Designing a minibinder against a bacterial diguanylate cyclase

The target is a diguanylate cyclase from a Xanthomonadaceae bacterium, or possibly one domain of it. Enzymes of this family make the signalling molecule cyclic di-GMP.

Target sequence: MAHECAQPLSLAFFDIDHFKSVNDTHGHDAGDRVLQTMGGILRDSVGGRDISARLGGEEFVVLFADRPPAEVEALVQRIRRQFEQEVAAFKVTVSAGVAHRQPGETLHLHLRRTDVALYEAKRAGRDRLAVSSGAATETTG

Starting binder, 82 residues: QSEEPFEFESNAEYDIHGAPDQSPKARKRMELQLKYIIAMARYRKIKRKNDDDGDSEEKKEILEKILEELKKYEEELAKLEQ

A model of the two together, with the target as the first chain:
């Protein structure tokens, strides 16, 4: 069984769906509230082993450490549902892509798989989580 | 919106739990990994916009600086493997 070298590490990207439309329809104050809400949910949801940041605009990233893949996926879905509930007045959703680090995988490849997963979530209709499986990305709710 | 959300938010939003003897190094490793990820995402976004809008000397200079940041983070991560 692998030890420290194989400790779980998972990467998640979040992208707020149609964020420009929120600003266009409800004004920049609404857009700022949506961004603040997402940031707050991430801060409250990530534990002491995880870290999060805003990538820019309406994109966010979380690096989950020492969590089983199923726990990461469930947490990502909980974050999406909580976001949707807290910004329900604006009818805005969020797409997420997740990749779990594979043995020997470089950070660059891990990042690329996560980015592809997010793209697949958006392509499949947004408002969902897509999880990379290594060879192909699976889009499951 | 801020163009440097990582620096502005990441330090204030991190809450890493762990043993003190292991926390600083593990935290530093994860911070560097996250900095690398953010820099690469910025690189891809600027690269896409440069391709869409046509080449810009300003964007090319920004892309070069980001590549230097990526190399720096990789080197720092390698040093933490000692």
């Amino acid at each position: 069984m692998a030890h420290e070298c194989a400790q779980p590490l998972s990467l998640a990207f979040f992208d707020i769906d149609h964020f420009k439309s929120v600003n266009d329809t409800h004004g920049h104050d609404a857009g700022d509230r949506v961004l603040q809400t997402m940031g707050g949910i991430l801060r409250d949801s990530v534990g002491g082993r995880d870290i999060s940041a805003r990538l820019g605009g309406e994109e966010f990233v979380v690096l989950f450490a020492d969590r089983p893949p199923a726990e990461v996926e469930a947490l990502v879905q909980r974050i999406r549902r909580q976001f949707e509930q807290e910004v329900a007045a604006f009818k805005v959703t969020v797409s997420a892509g997740v990749a779990h680090r594979q043995p020997g995988e470089t950070l660059h490849l891990h990042l690329r798989r996560t980015d592809v997963a997010l793209y697949e979530a958006k392509r499949a209709g947004r408002d969902r989580l897509a999880v990379s499986s290594g060879a192909a990305t699976e889009t499951t709710g | 919106q801020s163009e440097e959300p990582f620096e502005f938010e990441s330090n204030a939003e991190y809450d890493i739990h762990g043993a003190p003897d292991q926390s600083p190094k593990a935290r530093k490793r994860m911070e560097l990994q996250l900095k690398y990820i953010i820099a690469m995402a910025r690189y891809r976004k600027i690269k896409r916009k440069n391709d869409d809008d046509g080449d810009s000397e300003e964007k090319k200079e920004i892309l070069e600086k980001i590549l230097e940041e990526l190399k720096k983070y990789e080197e720092e991560l390698a040093k933490l493997e000692q």

The site on the target is a largely hydrophobic face, built from strand residues such as Leu11, Phe13, Ile51, Leu55, Val61 and Leu63 and the helical Leu107 and Leu111. Around it lie the charged Arg43, Glu59 and Asp115 and a loop running from Gly48 to Asp50. The starting binder lays its first helix across this face, with a long loop alongside.

All structures and effects here are computed, not measured, and come from comparing predicted complexes. Each mutant carries a pair of swaps and is compared with the parent, meaning the best design so far.

The first mutant has glutamate in place of Leu34 and isoleucine in place of Leu77. Leu34, on the binder's first helix, packs against target Ile51, Ser52, Ala53 and Val61, while Leu77, on the second, only grazes target Leu107. Predicted affinity falls sharply. The model finds no reliable binding arrangement, so there are no new contacts to read. Burying a carboxylate against a nonpolar surface is the likely cause.

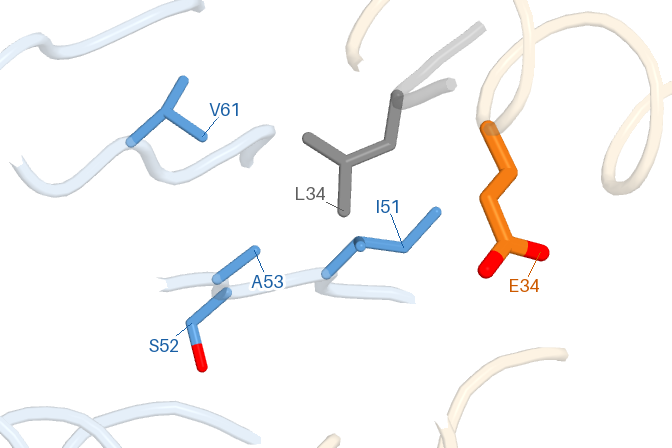
Glutamate in place of binder Leu34 near target Ile51, Ser52, Ala53 and Val61, with the old side chain gray, the new one orange and target residues blue. These views use one predicted model apiece and draw its polar contacts as dashes; the text follows the consensus of the predictions, so the two can differ.

Glutamate in place of Leu34 now comes with lysine in place of Arg44, a first-helix residue that forms a salt bridge with target Asp115. This mutant is expected to be a far weaker binder. Again it cannot be placed with confidence. Lysine keeps the positive charge, so suspicion rests on the glutamate common to both mutants.

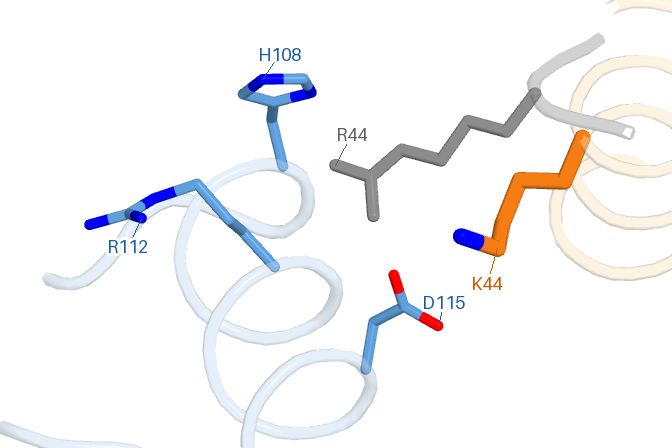
Lysine in place of binder Arg44, laid onto the parent's pose near target His108, Arg112 and Asp115.

Next come tyrosine in place of Phe6 and aspartate in place of Glu13, both loop residues with no lasting hold on the target. Predicted affinity is essentially unchanged, and the parent stays. The new residues make no steady contact either, as might be expected of conservative swaps outside the interface.

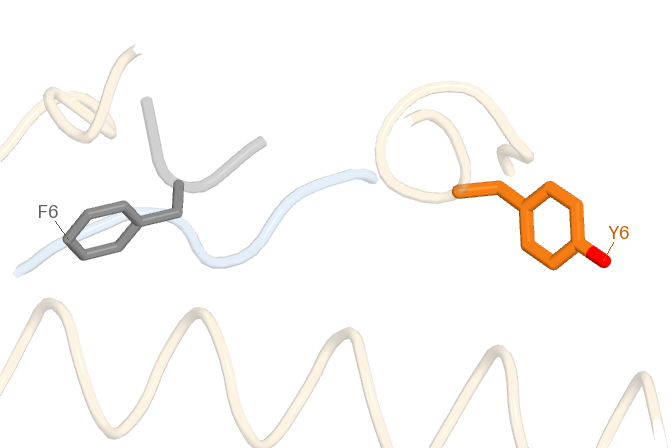
Tyrosine in place of binder Phe6, with the parent laid onto the new pose and no target residue close enough to draw.

On the first helix, a mutant has isoleucine in place of Ala26 and histidine in place of Ala41. Ala26 has no regular partner, and Ala41 rests on target Leu55. The pair is expected to help, and both swaps pass into the new parent. His41 keeps the Leu55 contact and adds a hydrogen bond to target Glu59, while Ile26 and binder Arg29 now pack on target Cys5. Histidine plausibly suits a spot where nonpolar surface meets an acidic rim, but either swap could account for the gain.

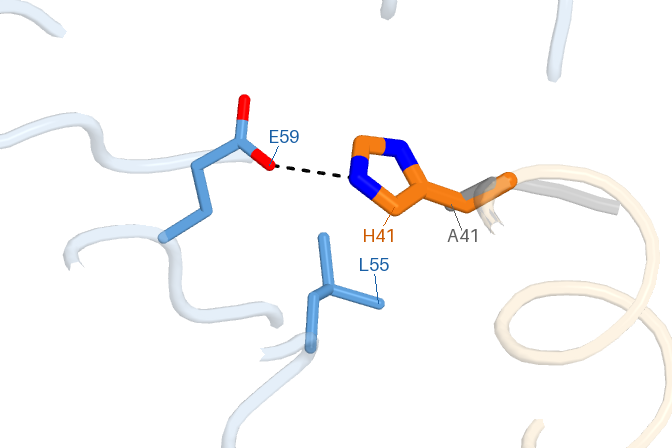
Histidine in place of binder Ala41, with target Leu55 and Glu59.

Another mutant has proline in place of Gln22 and asparagine in place of Met30. The loop residue Gln22 packs on target Arg49 and hydrogen bonds to its backbone, and the helical Met30 lies on target Ile51, Leu63 and Ala65. This is expected to hurt badly. The binder shifts, Pro22 only brushes Arg49, Asn30 retains just Ile51, and binder Leu34 slips off target Ser52 and Val61. Asparagine is probably too short and polar for this patch, though the loss of the glutamine's hydrogen bond may matter too.

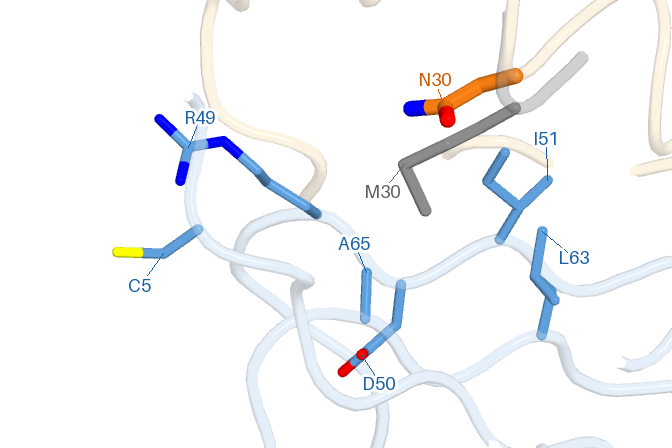
Asparagine in place of binder Met30, with target Cys5, Arg49, Asp50, Ile51, Leu63 and Ala65.

Methionine in place of Glu13, which has no steady contact, is paired with valine in place of Arg29, which packs on target Cys5. Predicted affinity falls. Met13 skims target Arg54, and Val29 settles on target Ala6. Further along the helix, Met30 loses target Leu63, and Leu34 trades target Ser52 and Val61 for Leu63. A short, branched valine may seat the helix less well, although the two swaps cannot be separated.

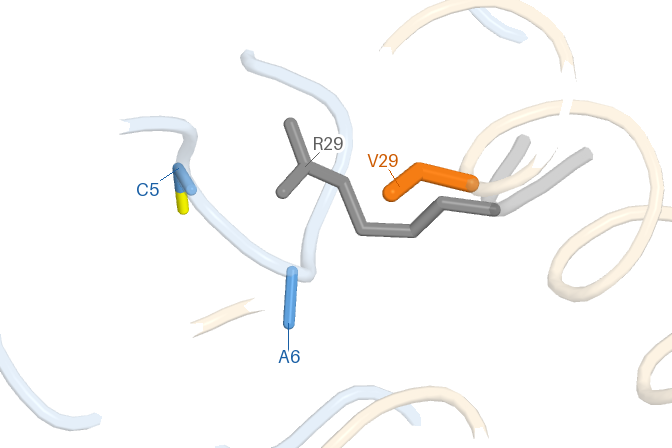
Valine in place of binder Arg29, with target Cys5 and Ala6.

The next swaps are leucine in place of Pro20 and tryptophan in place of Ile37. Pro20 sits against target Gly48, and Ile37 is nestled among target Leu11, Phe13, Leu107 and Leu111. A much weaker binder is expected. The pose moves, with Trp37 touching Phe13, Leu55 and Leu111 but no longer Leu11 or Leu107, and Leu20 only skirting target Arg49 and Ala65. The indole is likely too bulky for a pocket that isoleucine fits, and the loop swap may add to the cost.

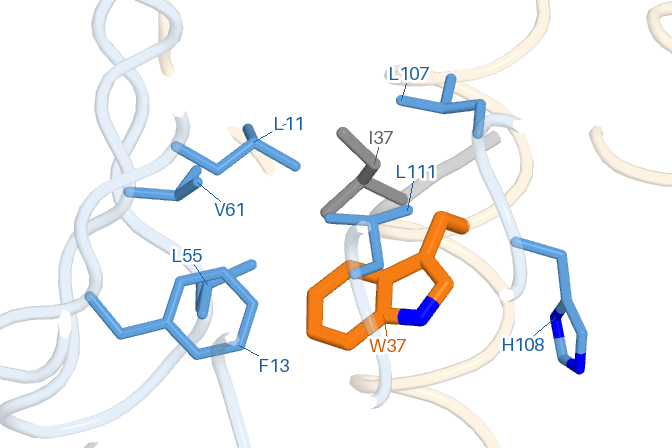
Tryptophan in place of binder Ile37, with target Leu11, Phe13, Leu55, Val61, Leu107, His108 and Leu111.

Glutamine in place of Asp21 comes with leucine in place of His41. Asp21 packs on target Gly48 and shares a backbone hydrogen bond with it, while His41 touches target Leu55 and bonds to Glu59. Predicted affinity drops. Gln21 preserves the Gly48 contacts. Leu41 spreads over target Phe13, Leu55 and Leu111 but cannot bond to Glu59, which suggests that the polar contact is worth more here than extra hydrophobic packing.

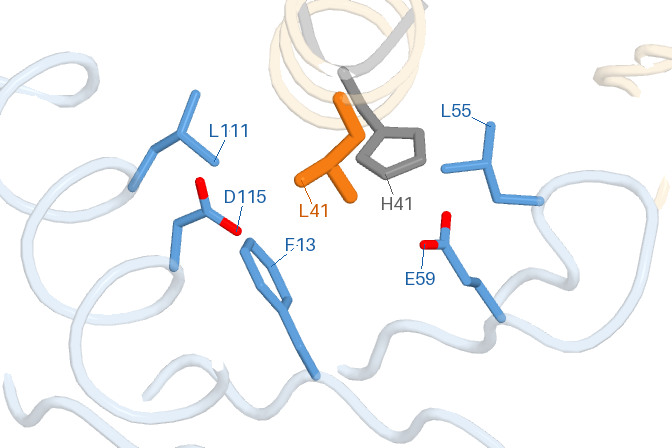
Leucine in place of binder His41, with target Phe13, Leu55, Glu59, Leu111 and Asp115.

Leucine in place of Gly18 is tried with isoleucine in place of Leu77. Gly18 lightly touches target Asp50 and Ile51, and Leu77 does the same with target Leu107. The swaps are expected to hurt. Both new residues remain marginal, and the binder's loop gains contacts with target Val46, Asp50 and Ile51, while Leu34 loses target Ser52 and Arg29 loses target Cys5. The contacts give no clear explanation, but the loop may need a backbone shape that glycine adopts more easily.

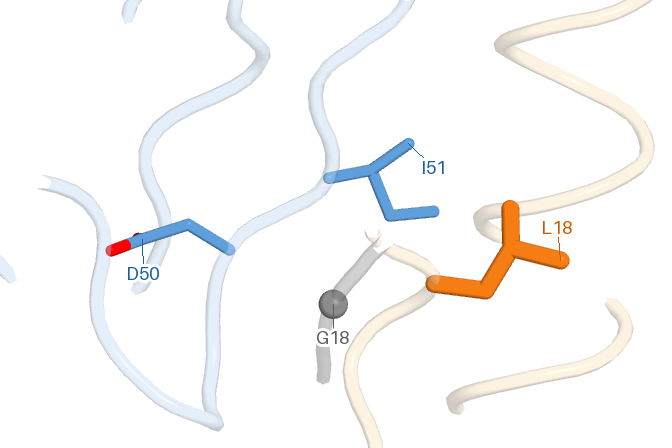
Leucine in place of binder Gly18, with target Asp50 and Ile51.

A further mutant has glycine in place of Pro20, which lies against target Gly48, and methionine in place of Leu34, which covers target Ile51, Ser52, Ala53 and Val61. It is expected to be a stronger binder and becomes the parent, with both swaps carried forward. Met34 keeps the same partners, while Gly20 and binder Ala19 gain backbone hydrogen bonds to Gly48. Binder Arg29 leaves target Cys5, so that contact seems dispensable. Glycine offers the flexibility and backbone NH that proline lacks, and methionine stays nonpolar where glutamate did not, but their shares of the gain are unknown.

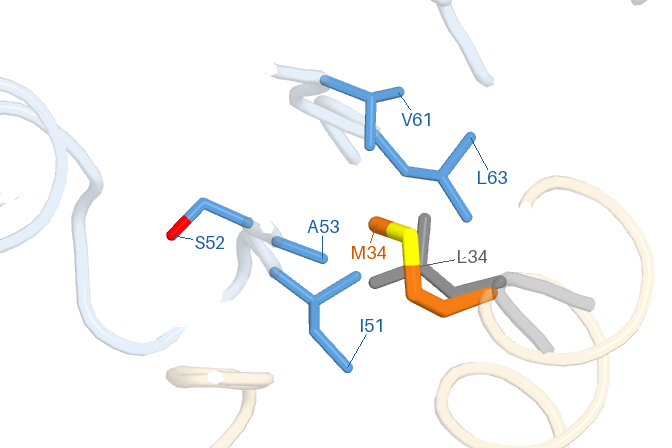
Methionine in place of binder Leu34, with target Ile51, Ser52, Ala53, Val61 and Leu63.

In the loop, tyrosine in place of His17 joins leucine in place of Gly18. His17 packs on target Arg43 and pairs its backbone with target Ser52, and Gly18 brushes target Gly48, Asp50 and Ile51. Predicted affinity falls steeply. Tyr17 keeps its contacts and adds target Val46, and Leu18 packs on Ile51. However, binder Gly20 and Asp21 lose their backbone bonds to Gly48, and binder Asp15 loses its salt bridge to Arg43. Leucine at 18 may be distorting the loop, which would fit its earlier result.

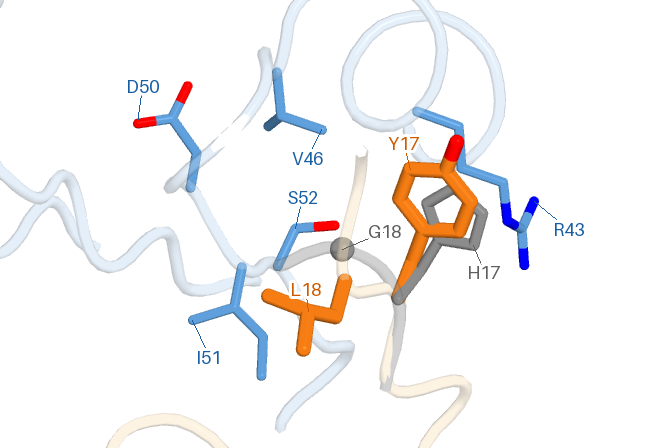
Tyrosine and leucine in place of binder His17 and Gly18, with target Arg43, Val46, Asp50, Ile51 and Ser52.

Aspartate in place of Glu9, a loop residue without steady contacts, accompanies asparagine in place of Gln33, which packs on target Leu63 and Leu107 from the first helix. The mutant is expected to be a weaker binder. Asp9 stays free, and Asn33 reaches only Leu107. Binder Tyr14 also loses target Leu55, and Gln22 loses a hydrogen bond to target Asp66. Asparagine is probably too short to span the two leucines.

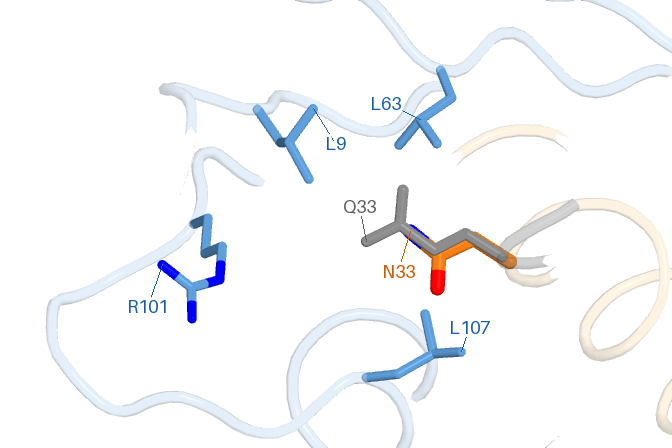
Asparagine in place of binder Gln33, with target Leu9, Leu63, Arg101 and Leu107.

Glycine in place of Ala19 is combined with phenylalanine in place of Tyr36. Ala19 bonds through its backbone to target Gly48 and Asp50, and the helical Tyr36 leans on target Leu107 and His108. Predicted affinity holds about level, so the parent remains. Gly19 keeps the backbone bonds and Phe36 keeps Leu107, though binder Tyr14 and Asp15 lose their hold on target Arg54, Leu55 and Arg43. Neither the alanine's methyl nor the tyrosine's hydroxyl appears essential.

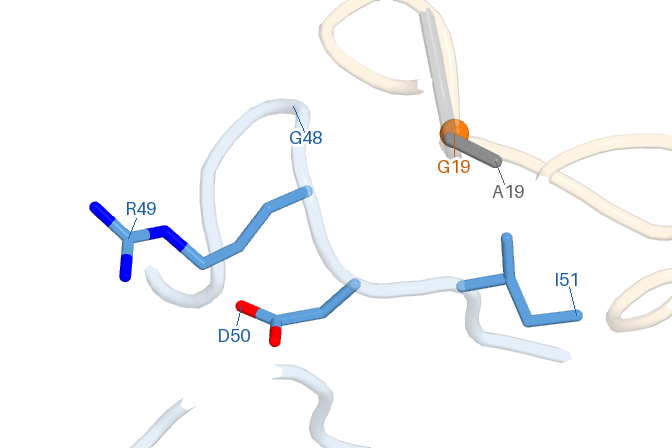
Glycine in place of binder Ala19, with target Gly48, Arg49, Asp50 and Ile51.

Tyrosine in place of His17, the neighbour of target Arg43 and Ser52, returns alongside glutamate in place of Arg44, the salt-bridge partner of target Asp115. Little change in affinity is predicted, and neither swap is kept. Tyr17 preserves the histidine's contacts, while Glu44 gives up the bridge and just grazes target His108 and Arg112. The bridge therefore seems to contribute little. Since tyrosine is tolerated here, Leu18 looks the likelier cause of the earlier steep fall.

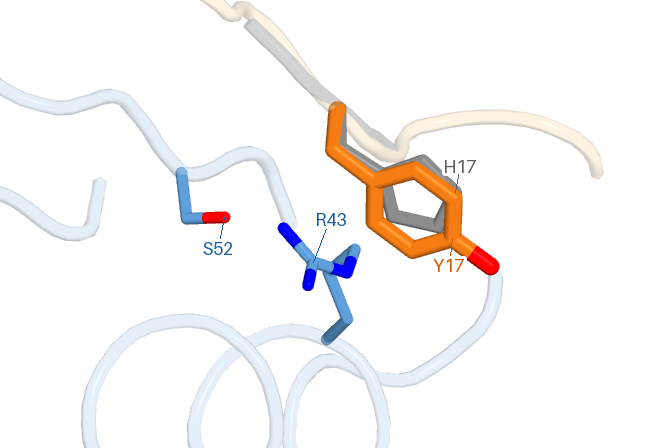
Tyrosine in place of binder His17, with target Arg43 and Ser52.

Then come tyrosine in place of Asp15 and isoleucine in place of His17. Asp15 forms a salt bridge with target Arg43, and His17 packs on that arginine and bonds to the Ser52 backbone. Predicted affinity declines. Tyr15 packs on target Arg54 and bonds to its backbone, and Ile17 keeps the old contacts while adding packing on target Gly39, Ser52, Ala53, Arg54 and Phe60. Yet the salt bridge goes, as do binder Ala19's backbone bonds to target Gly48 and Asp50. The added packing may come at the expense of the loop's fit.

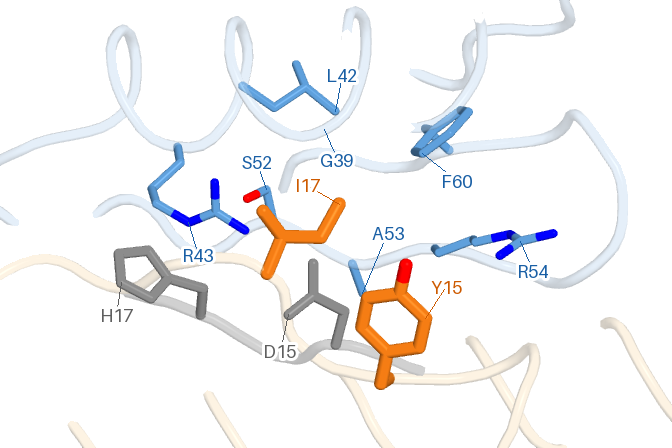
Isoleucine in place of binder His17 and tyrosine in place of Asp15, with target Gly39, Leu42, Arg43, Ser52, Ala53, Arg54 and Phe60.

Valine in place of Tyr14 is paired with glutamate in place of Asp21. Tyr14 packs on target Arg54 and Leu55 and bonds to the Arg54 backbone, while Asp21 holds target Gly48. The expected effect is negligible, and the parent stays. Val14 has no steady contact and binder Arg44 loses its bridge to target Asp115, suggesting that both interactions are peripheral. Glu21 keeps the Gly48 contacts, as glutamine did, probably because they depend little on the side chain.

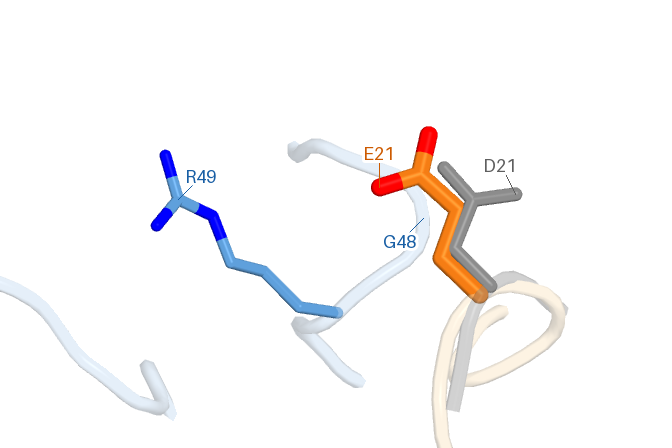
Glutamate in place of binder Asp21, with target Gly48 and Arg49.

The best design overall has glycine in place of Pro20, isoleucine in place of Ala26, methionine in place of Leu34 and histidine in place of Ala41. It is expected to be a stronger binder than the start, and its interface is predicted with confidence.

Final sequence: QSEEPFEFESNAEYDIHGAGDQSPKIRKRMELQMKYIIAMHRYRKIKRKNDDDGDSEEKKEILEKILEELKKYEEELAKLEQ

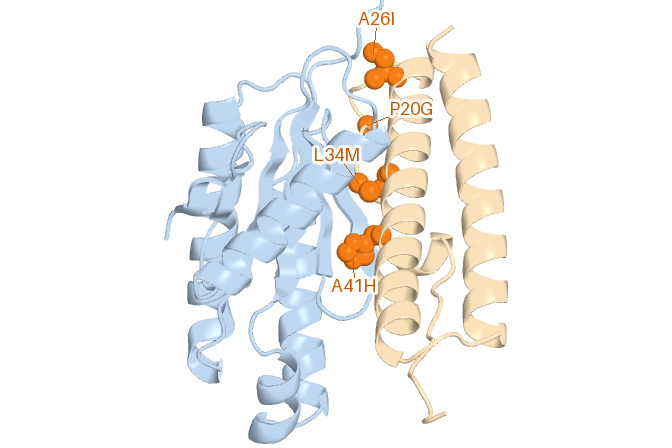
The whole final complex, with the target pale blue, the binder pale orange and side chains that differ from the start as orange spheres.

For this target, the predictions favor a helix with well-fitted nonpolar side chains at its core. On the binder, that means methionine at 30 over target Ile51, Leu63 and Ala65, methionine or leucine at 34 over target Ile51 to Ala53 and Val61, and isoleucine at 37 among target Leu11, Phe13, Leu107 and Leu111. They also favor glutamine's reach at 33 and histidine at 41, where it can bond to target Glu59. Beside the helix, they favor a loop with glycine at 18 and 20 whose backbone pairs with target Gly48, Asp50 and Ser52. Binder positions 14, 21 and 44 appear more forgiving.

Because the swaps come in pairs, these preferences are inferences. The predictions argue most clearly against a buried acid at binder position 34. They also disfavor asparagine at 30 or 33, tryptophan at 37, leucine at 18, and extra hydrophobic packing that costs the loop its backbone bonds or His41 its polar partner.